The target is a bacterial putative pre-16S rRNA nuclease.

Target sequence: MRLMGLDVGDKRIGVALSDEGAIIATPKETLERRGNRKDIAHLLELARIEDVAEILVGMPLSLDGSEGPQAKKIGRFIEALREATELTVTTWDERFTTVGAERALLEADMSRAKRKQTIDKVAAALILQGYLDSRST

Starting nanobody, numbered sequentially along its chain: QVQLQESGGGLVQAGGSLRLSCAASGSTSSIGSMGWYRQAPGKQRELVAVIRNGRTYYADSVKGRFTISRDNAKNTVYLQMDSLRPEDTAVYYCNAQGLLLPFIQYWGQGTQVTVSS

Predicted starting complex, target first:
């Protein structure tokens, strides 16, 4: 079963795919936002082509677990996505996946600009990989 | 940095067996998963098998014939290849993916496997 992971931002949506065994997450693409309807149509076509069974959406909660303005925007995106597909749409708390990645890159002596660019390009894969690892029995 | 070194490739007759090894060196504590890919002439590189946290996945074309295993103490992954067929002929590449940074991948140089009829 292949999963798709989404990092929904204001300007871009990061997309990651898993292998068919749902073990490894890999970055797939970055989609420039054109509005929820057009974005969702693109993502569902990709999901059809790649035979995706489940879509995971990262939820950017504050460290105390509260929902900020971005989380509410993503909530509306998720509602529209669920209305447009019968695929399972799961949310995943991303608070701990990108913090660890940024710390690791800082320890590798990477500049602040490079760390931000790197994490922005791969955030969906970090989110999806965290979810895949959490499902281990 | 992580370096990967494959061994065990070669020429074998159809129905035979080979065991590939891939030893990781360098910053090996940063490795989360290891696996094997292959590329036949004129074809795209394809996933053969992967192992992460004790979970395994195999491409349909090799299920029941190939077995991936990992020795974490030696930082080595193995691919036992049984009942080999001519269509298994390819360059086999070892792959590793970071534990905390799964988008960082490391690749070996590849080892040739040739299965003759």
């Amino acid at each position: 079963m292949r999963l798709m992971g989404l990092d929904v931002g204001d300007k871009r949506i990061g997309v990651a795919l898993s292998d068919e065994g749902a073990i490894i997450a890999t970055p797939k693409e970055t989609l420039e936002r054109r509005g929820n309807r057009k974005d969702i149509a693109h993502l569902l076509e990709l999901a059809r082509i790649e035979d995706v069974a489940e879509i995971l959406v990262g939820m950017p909660l504050s460290l105390d677990g509260s929902e900020g303005p971005q989380a509410k925007k993503i909530g509306r995106f998720i509602e529209a996505l669920r209305e447009a597909t019968e695929l399972t749409v799961t949310t995943w708390d991303e608070r701990f996946t990108t913090v660890g990645a940024e710390r690791a890159l800082l320890e590798a002596d990477m500049s602040r600009a490079k760390r931000k660019q790197t994490i922005d390009k791969v955030a969906a894969a970090l989110i999806l990989q965290g979810y895949l690892d959490s499902r281990s029995t | 940095q992580v370096q990967l070194q494959e061994s065990g490739g070669g020429l074998v007759q159809a129905g035979g067996s080979l065991r590939l090894s891939c030893a990781a060196s360098g910053s090996t504590s940063s490795i989360g998963s290891m696996g094997w890919y292959r590329q036949a002439p004129g074809k795209q590189r394809e996933l053969v098998a992967v192992i992460r946290n004790g979970r395994t996945y195999y491409a349909d074309s090799v299920k029941g014939r190939f077995t991936i295993s990992r020795d974490n103490a030696k930082n080595t992954v193995y691919l036992q290849m049984d009942s080999l067929r001519p269509e298994d002929t390819a360059v086999y590449y070892c792959n590793a993916q970071g534990l905390l940074l799964p988008f960082i991948q490391y690749w070996g140089q590849g080892t040739q496997v040739t299965v003759s009829s």

None of these binders has been made or tested, so all structures and binding effects are predictions.

## Variant 1

Q: Binder Arg52 forms a salt bridge with target Asp133 and touches Ile23 and Gln129. Binder Tyr57 lies against target Glu20 and Gly21, hydrogen-bonding to the glutamate. With R52Y and Y57H, would binding remain the same?

A: No, it is predicted to fall sharply. The variant cannot be placed reliably on the target. Losing the charge that pairs with Asp133 may matter, but either edit could be responsible.

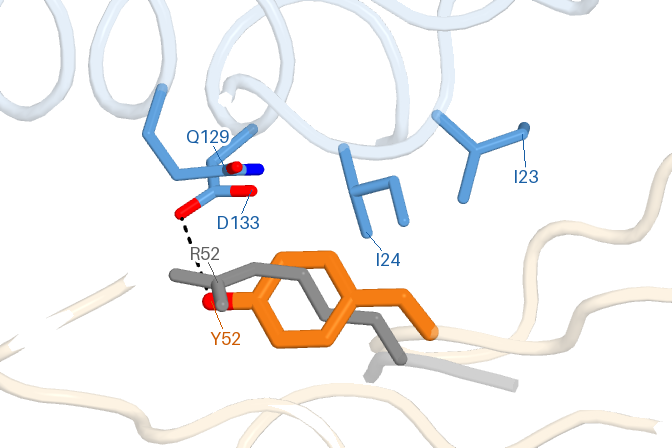
R52Y, with the old side chain gray and the new one orange, beside target Ile23, Ile24, Gln129 and Asp133 in blue. Dashes in these pictures mark polar contacts in a single prediction; only those that persist from model to model count as bonds in the text.

## Variant 2

Q: Binder Ser33 grazes target Ile24, while binder Tyr57 meets target Glu20 and Gly21. Might a variant with S33E and Y57H bind more poorly?

A: Yes, much poorer binding is expected, with no dependable binding geometry. Histidine may be too short to replace tyrosine, although a charge beside nonpolar Ile24 could also hurt.

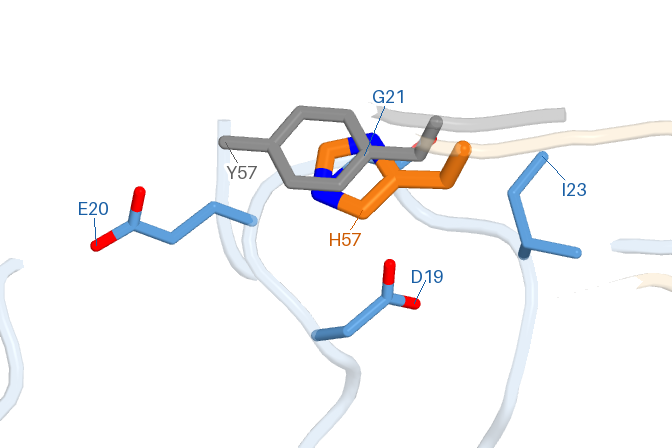
Y57H beside target Asp19, Glu20, Gly21 and Ile23.

## Variant 3

Q: Binder Pro102 rests against target Leu126 and Gln129, while binder Tyr58 and Leu99 make no lasting contact. Do Y58S, L99E and P102M strengthen binding?

A: Yes, predicted binding strengthens, and this becomes the current lead. Met102 reaches target Leu105, Met110 and Val122, Glu99 brushes target Leu126, and Ser58 stays free. The long, flexible methionine plausibly suits this hydrophobic patch, though its effect is not isolated. The gain comes despite losses elsewhere, including binder Arg55's hydrogen bond to the target Ala22 backbone.

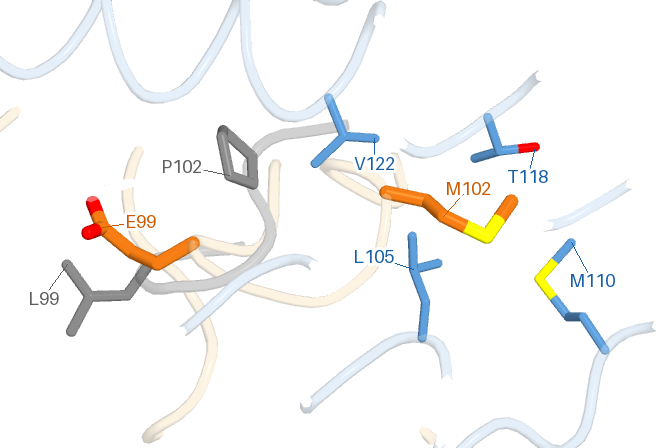
P102M and L99E near target Leu105, Met110, Thr118 and Val122, with the old binder overlaid on the new pose.

## Variant 4

Q: Binder Arg55 touches target Ile23 and Ser136 and hydrogen-bonds to the Leu132 backbone, while binder Tyr57 bonds to target Glu20. I'm curious: do R55L and Y57K leave the target bound more firmly?

A: No, far less firmly in the prediction, and no trustworthy arrangement emerges. Leucine's side chain cannot hydrogen-bond, and lysine, despite complementing Glu20's charge, may be a poor substitute for a flat ring.

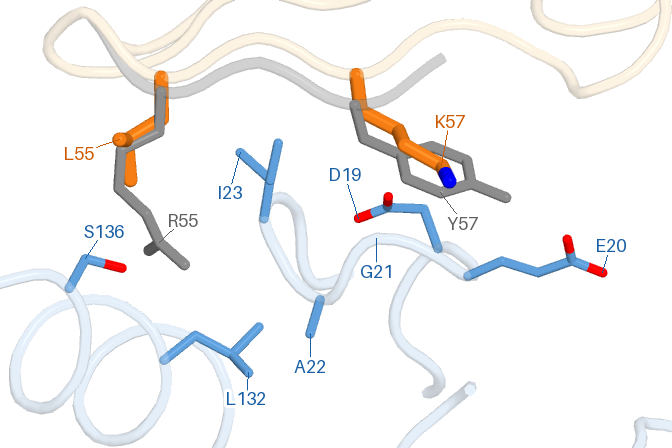
Y57K and R55L near target Glu20, Gly21, Ile23, Leu132 and Ser136.

## Variant 5

Q: Binder Arg55 contacts target Ile23, Leu132 and Ser136, and its neighbor Thr56 skims Ile23. If R55P and T56P were the only differences from the current lead, would binding stay the same?

A: No, it is predicted to decrease. Pro55 only grazes Ile23, and Pro56 loses contact. Binder Arg52 also leaves target Ile24, and binder Tyr57 loses its hydrogen bond to target Glu20, suggesting that the rigid prolines distort the CDR2 loop.

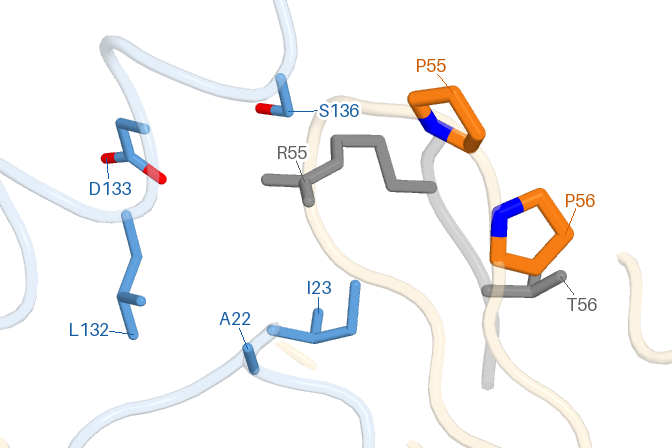
R55P and T56P near target Ile23, Leu132 and Ser136.

## Variant 6

Q: Binder Arg52 pairs with target Asp133 and touches Ile24 and Gln129, while binder Leu101 just reaches target Ala104. Might R52K with L101T be expected to bind more poorly?

A: Yes, poorer binding is expected. Lys52 lies against target Ile23 without the salt bridge, and Thr101 makes no stable contact. Positive charge alone seems insufficient at 52, where arginine's reach and broad tip may be needed.

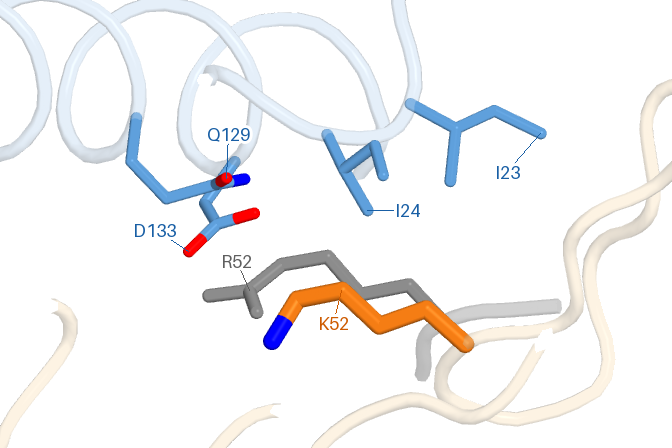
R52K beside target Ile23, Ile24, Gln129 and Asp133.

## Variant 7

Q: Binder Arg55 meets target Ile23, Ser136 and the Leu132 backbone, and binder Leu101 brushes target Ala104. Do R55T and L101V strengthen binding?

A: Yes, modelled binding improves, and both edits enter the current lead. Thr55 keeps only the Ile23 contact, and Val101 has no regular partner. Binder Met102 gains target Leu106, while binder Val50 loses target Ile23. Better hydrophobic seating of Met102 may help, but the contacts do not clearly explain the gain.

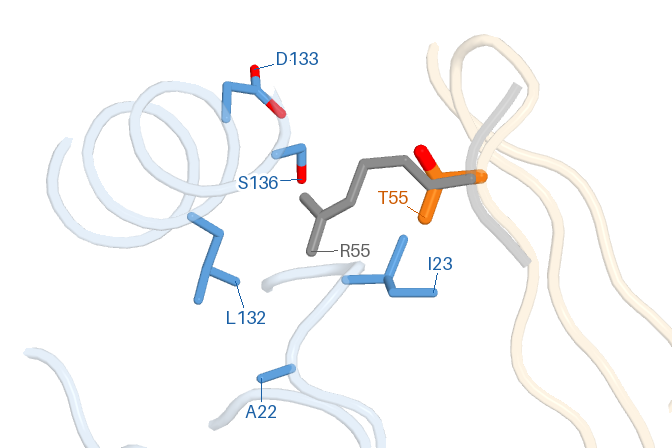
R55T near target Ile23, Leu132 and Ser136.

## Variant 8

Q: Binder Thr55 touches target Ile23, and binder Gly98 has no lasting contact. I'd appreciate your insight: do T55R and G98S leave the target bound more firmly?

A: Yes, more firmly by prediction, making this the current lead. The restored Arg55 touches target Ile23 and Ser136 without its earlier backbone hydrogen bond, and Ser98 stays off the target. Arginine's reach may help, or serine may steady the CDR3 loop.

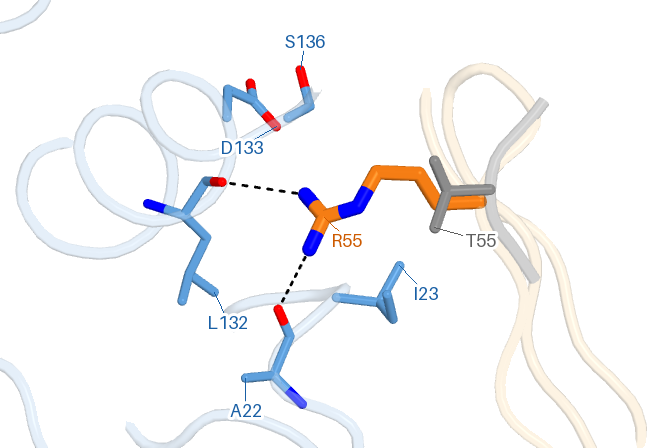
T55R near target Ile23, Leu132 and Ser136.

## Variant 9

Q: Binder Gln97 hydrogen-bonds to target Thr26 and the Ala25 backbone. Binder Leu100 grazes target Glu102, and binder Ile104 has no regular partner. With Q97L, L100F and I104V, would binding remain the same?

A: No, it is computed to decrease. Leu97 touches Thr26 without hydrogen bonding, Phe100 only skims Glu102, and Val104 stays free. The lost polar bonds are the likeliest cause.

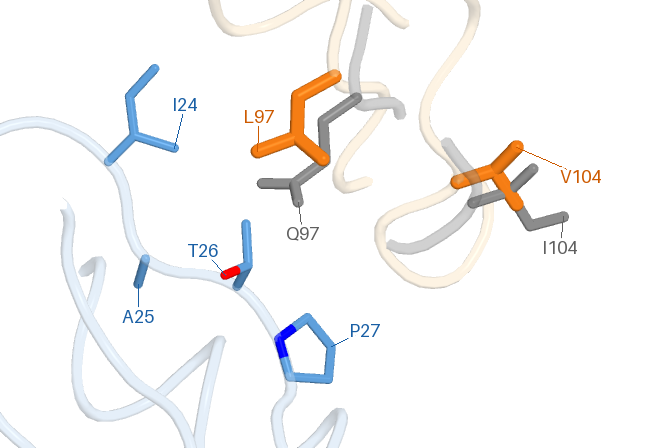
Q97L and I104V with target Ile24, Ala25, Thr26 and Pro27.

## Variant 10

Q: Binder Gln97 bonds to target Ala25 and Thr26, binder Leu100 brushes target Glu102, and binder Val101 is unengaged. Might Q97L, L100F and V101K give poorer binding?

A: Yes, poorer binding is expected. Phe100 now rests against Glu102, and Lys101 finds no lasting partner. Leu97 again meets Thr26 without hydrogen bonds, a loss the added contact apparently cannot repay.

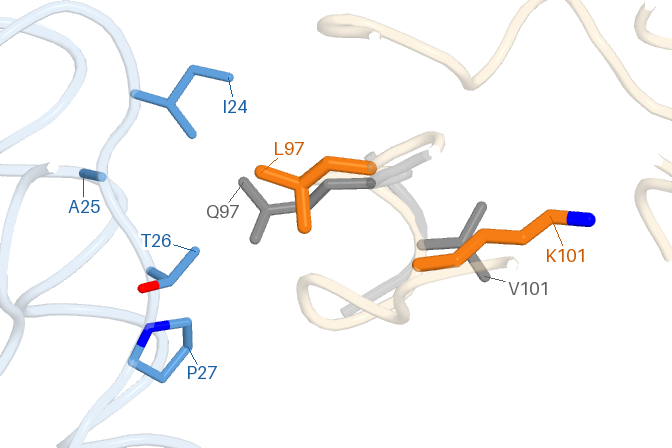
Q97L and V101K with target Ile24, Ala25, Thr26 and Pro27.

## Variant 11

Q: Q97L and L100F replace the same binder residues facing target Ala25, Thr26 and Glu102. Does this pair alone strengthen binding?

A: No, predicted binding weakens, so the pair is harmful without a third edit. Leu97 touches Thr26, and Phe100 lies against Glu102. Leucine probably leaves the target strand's polar groups unsatisfied, although L100F may contribute.

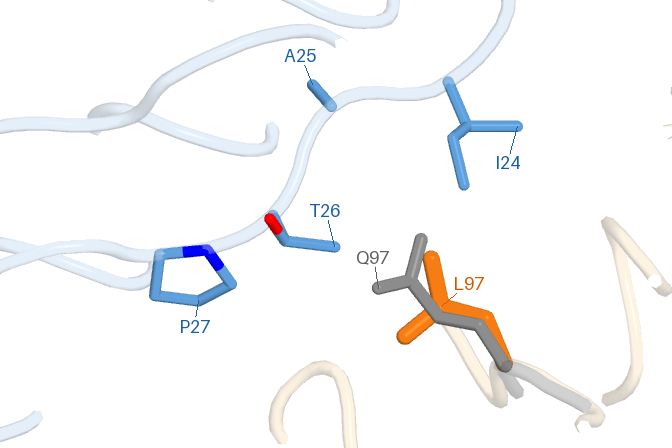
Q97L beside target Ile24, Ala25, Thr26 and Pro27.

## Variant 12

Q: Binder Ser33 touches target Ile24, and binder Tyr57 covers target Glu20 and Gly21. Binder Phe103 nestles among target Pro27, Val122, Ala125 and Leu126. I wonder, do S33G, Y57E and F103W leave the target held more firmly?

A: No, much less firmly in the prediction, and the new contacts cannot be assigned. Glu57 may repel Glu20, tryptophan may crowd the hydrophobic site, and glycine offers Ile24 no side chain.

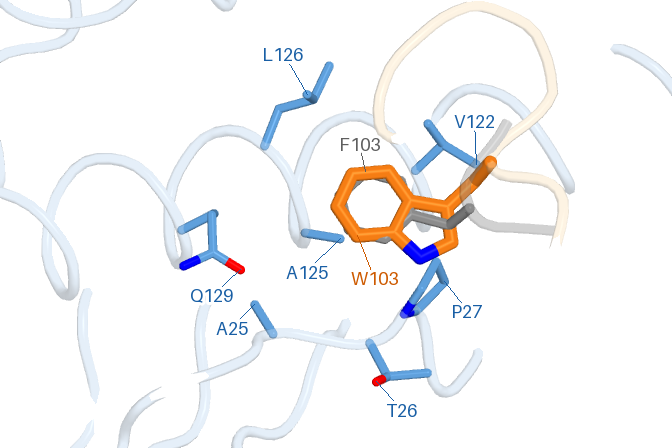
F103W among target Pro27, Val122, Ala125 and Leu126.

## Variant 13

Q: Binder Ile51 skims target Ile24, binder Arg52 engages target Ile24, Gln129 and Asp133, and binder Tyr57 meets target Glu20 and Gly21. Would binding be unchanged by I51L, R52N and Y57I?

A: No, a large decrease is predicted, with no reliable placement. Removing both the salt bridge and the aromatic ring probably strips CDR2 of its main anchors.

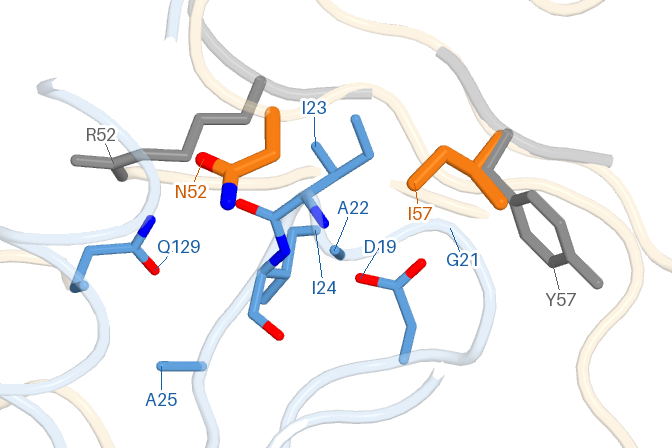
Y57I and R52N overlaid on the earlier design's pose, near target Gly21, Ile23, Ile24 and Gln129.

## Variant 14

Q: Binder Arg52 pairs with target Asp133, binder Arg55 touches target Ile23 and Ser136, and binder Phe103 fills the site around target Val122 and Leu126. Might R52Y, R55N and F103L give poorer binding?

A: Yes, far poorer binding is expected, and the geometry is uncertain. Tyrosine cannot form the salt bridge and leucine may underfill the hydrophobic site, but the edits' effects cannot be separated.

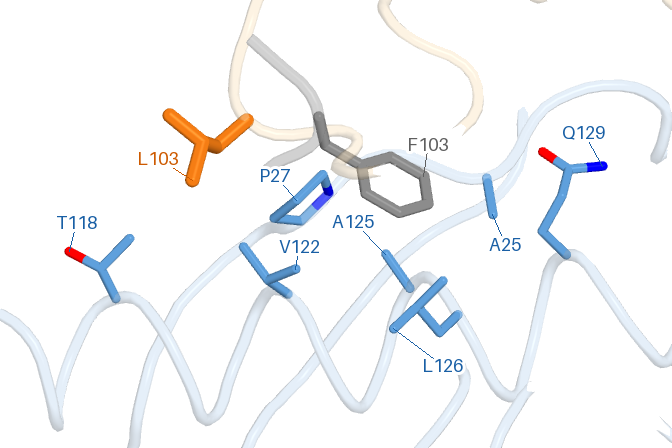
F103L overlaid on the earlier design's pose, among target Pro27, Val122, Ala125 and Leu126.

## Variant 15

Q: Binder Arg55 lies against target Ile23 and Ser136, and binder Leu100 grazes target Glu102. Do R55F and L100K strengthen binding?

A: No, modelled binding gets weaker. Phe55 keeps only Ser136, while binder Arg52 picks up Ile23. Lys100 brushes Glu102 without a salt bridge, so it seems to offer little compensation for the change at 55.

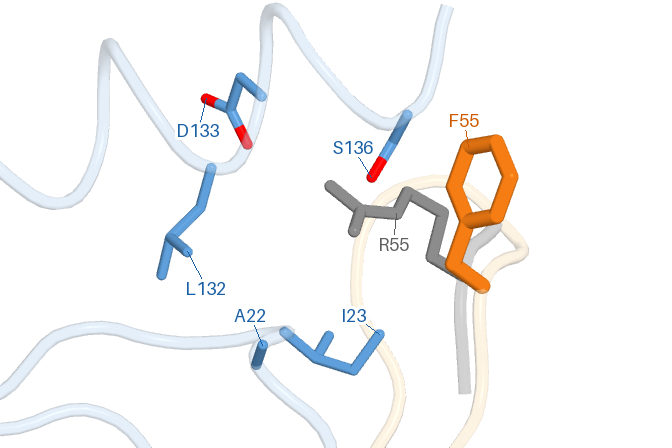
R55F near target Ile23, Leu132 and Ser136.

## The resulting design

Variant 8 is best overall and is predicted to bind far better than the start. It carries Y58S, G98S, L99E, L101V and P102M.

Final sequence: QVQLQESGGGLVQAGGSLRLSCAASGSTSSIGSMGWYRQAPGKQRELVAVIRNGRTYSADSVKGRFTISRDNAKNTVYLQMDSLRPEDTAVYYCNAQSELVMFIQYWGQGTQVTVSS

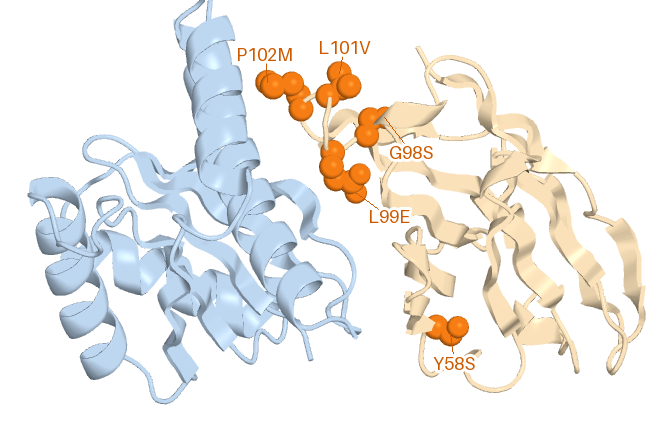
The final complex, with the target pale blue, the binder pale orange and side chains that differ from the start as orange spheres.

## What this target wants

In the binder's CDR2, the predictions favor arginine at 52 to pair with target Asp133, and tyrosine at 57 against target Glu20 and Gly21. Binder Ser33 and Val50 add contact with target Ile24. Position 55 is less strict, since arginine and threonine each appear in an improved variant, touching target Ile23.

In CDR3, they favor glutamine at 97 to hydrogen-bond with target Ala25 and Thr26, methionine at 102 against target Leu106, and phenylalanine at 103 among target Pro27, Val122, Ala125 and Leu126.

They disfavor replacing binder Arg52, Tyr57, Gln97 or Phe103, or placing prolines at 55 and 56. Every variant combines edits, so these single-position preferences remain inferences.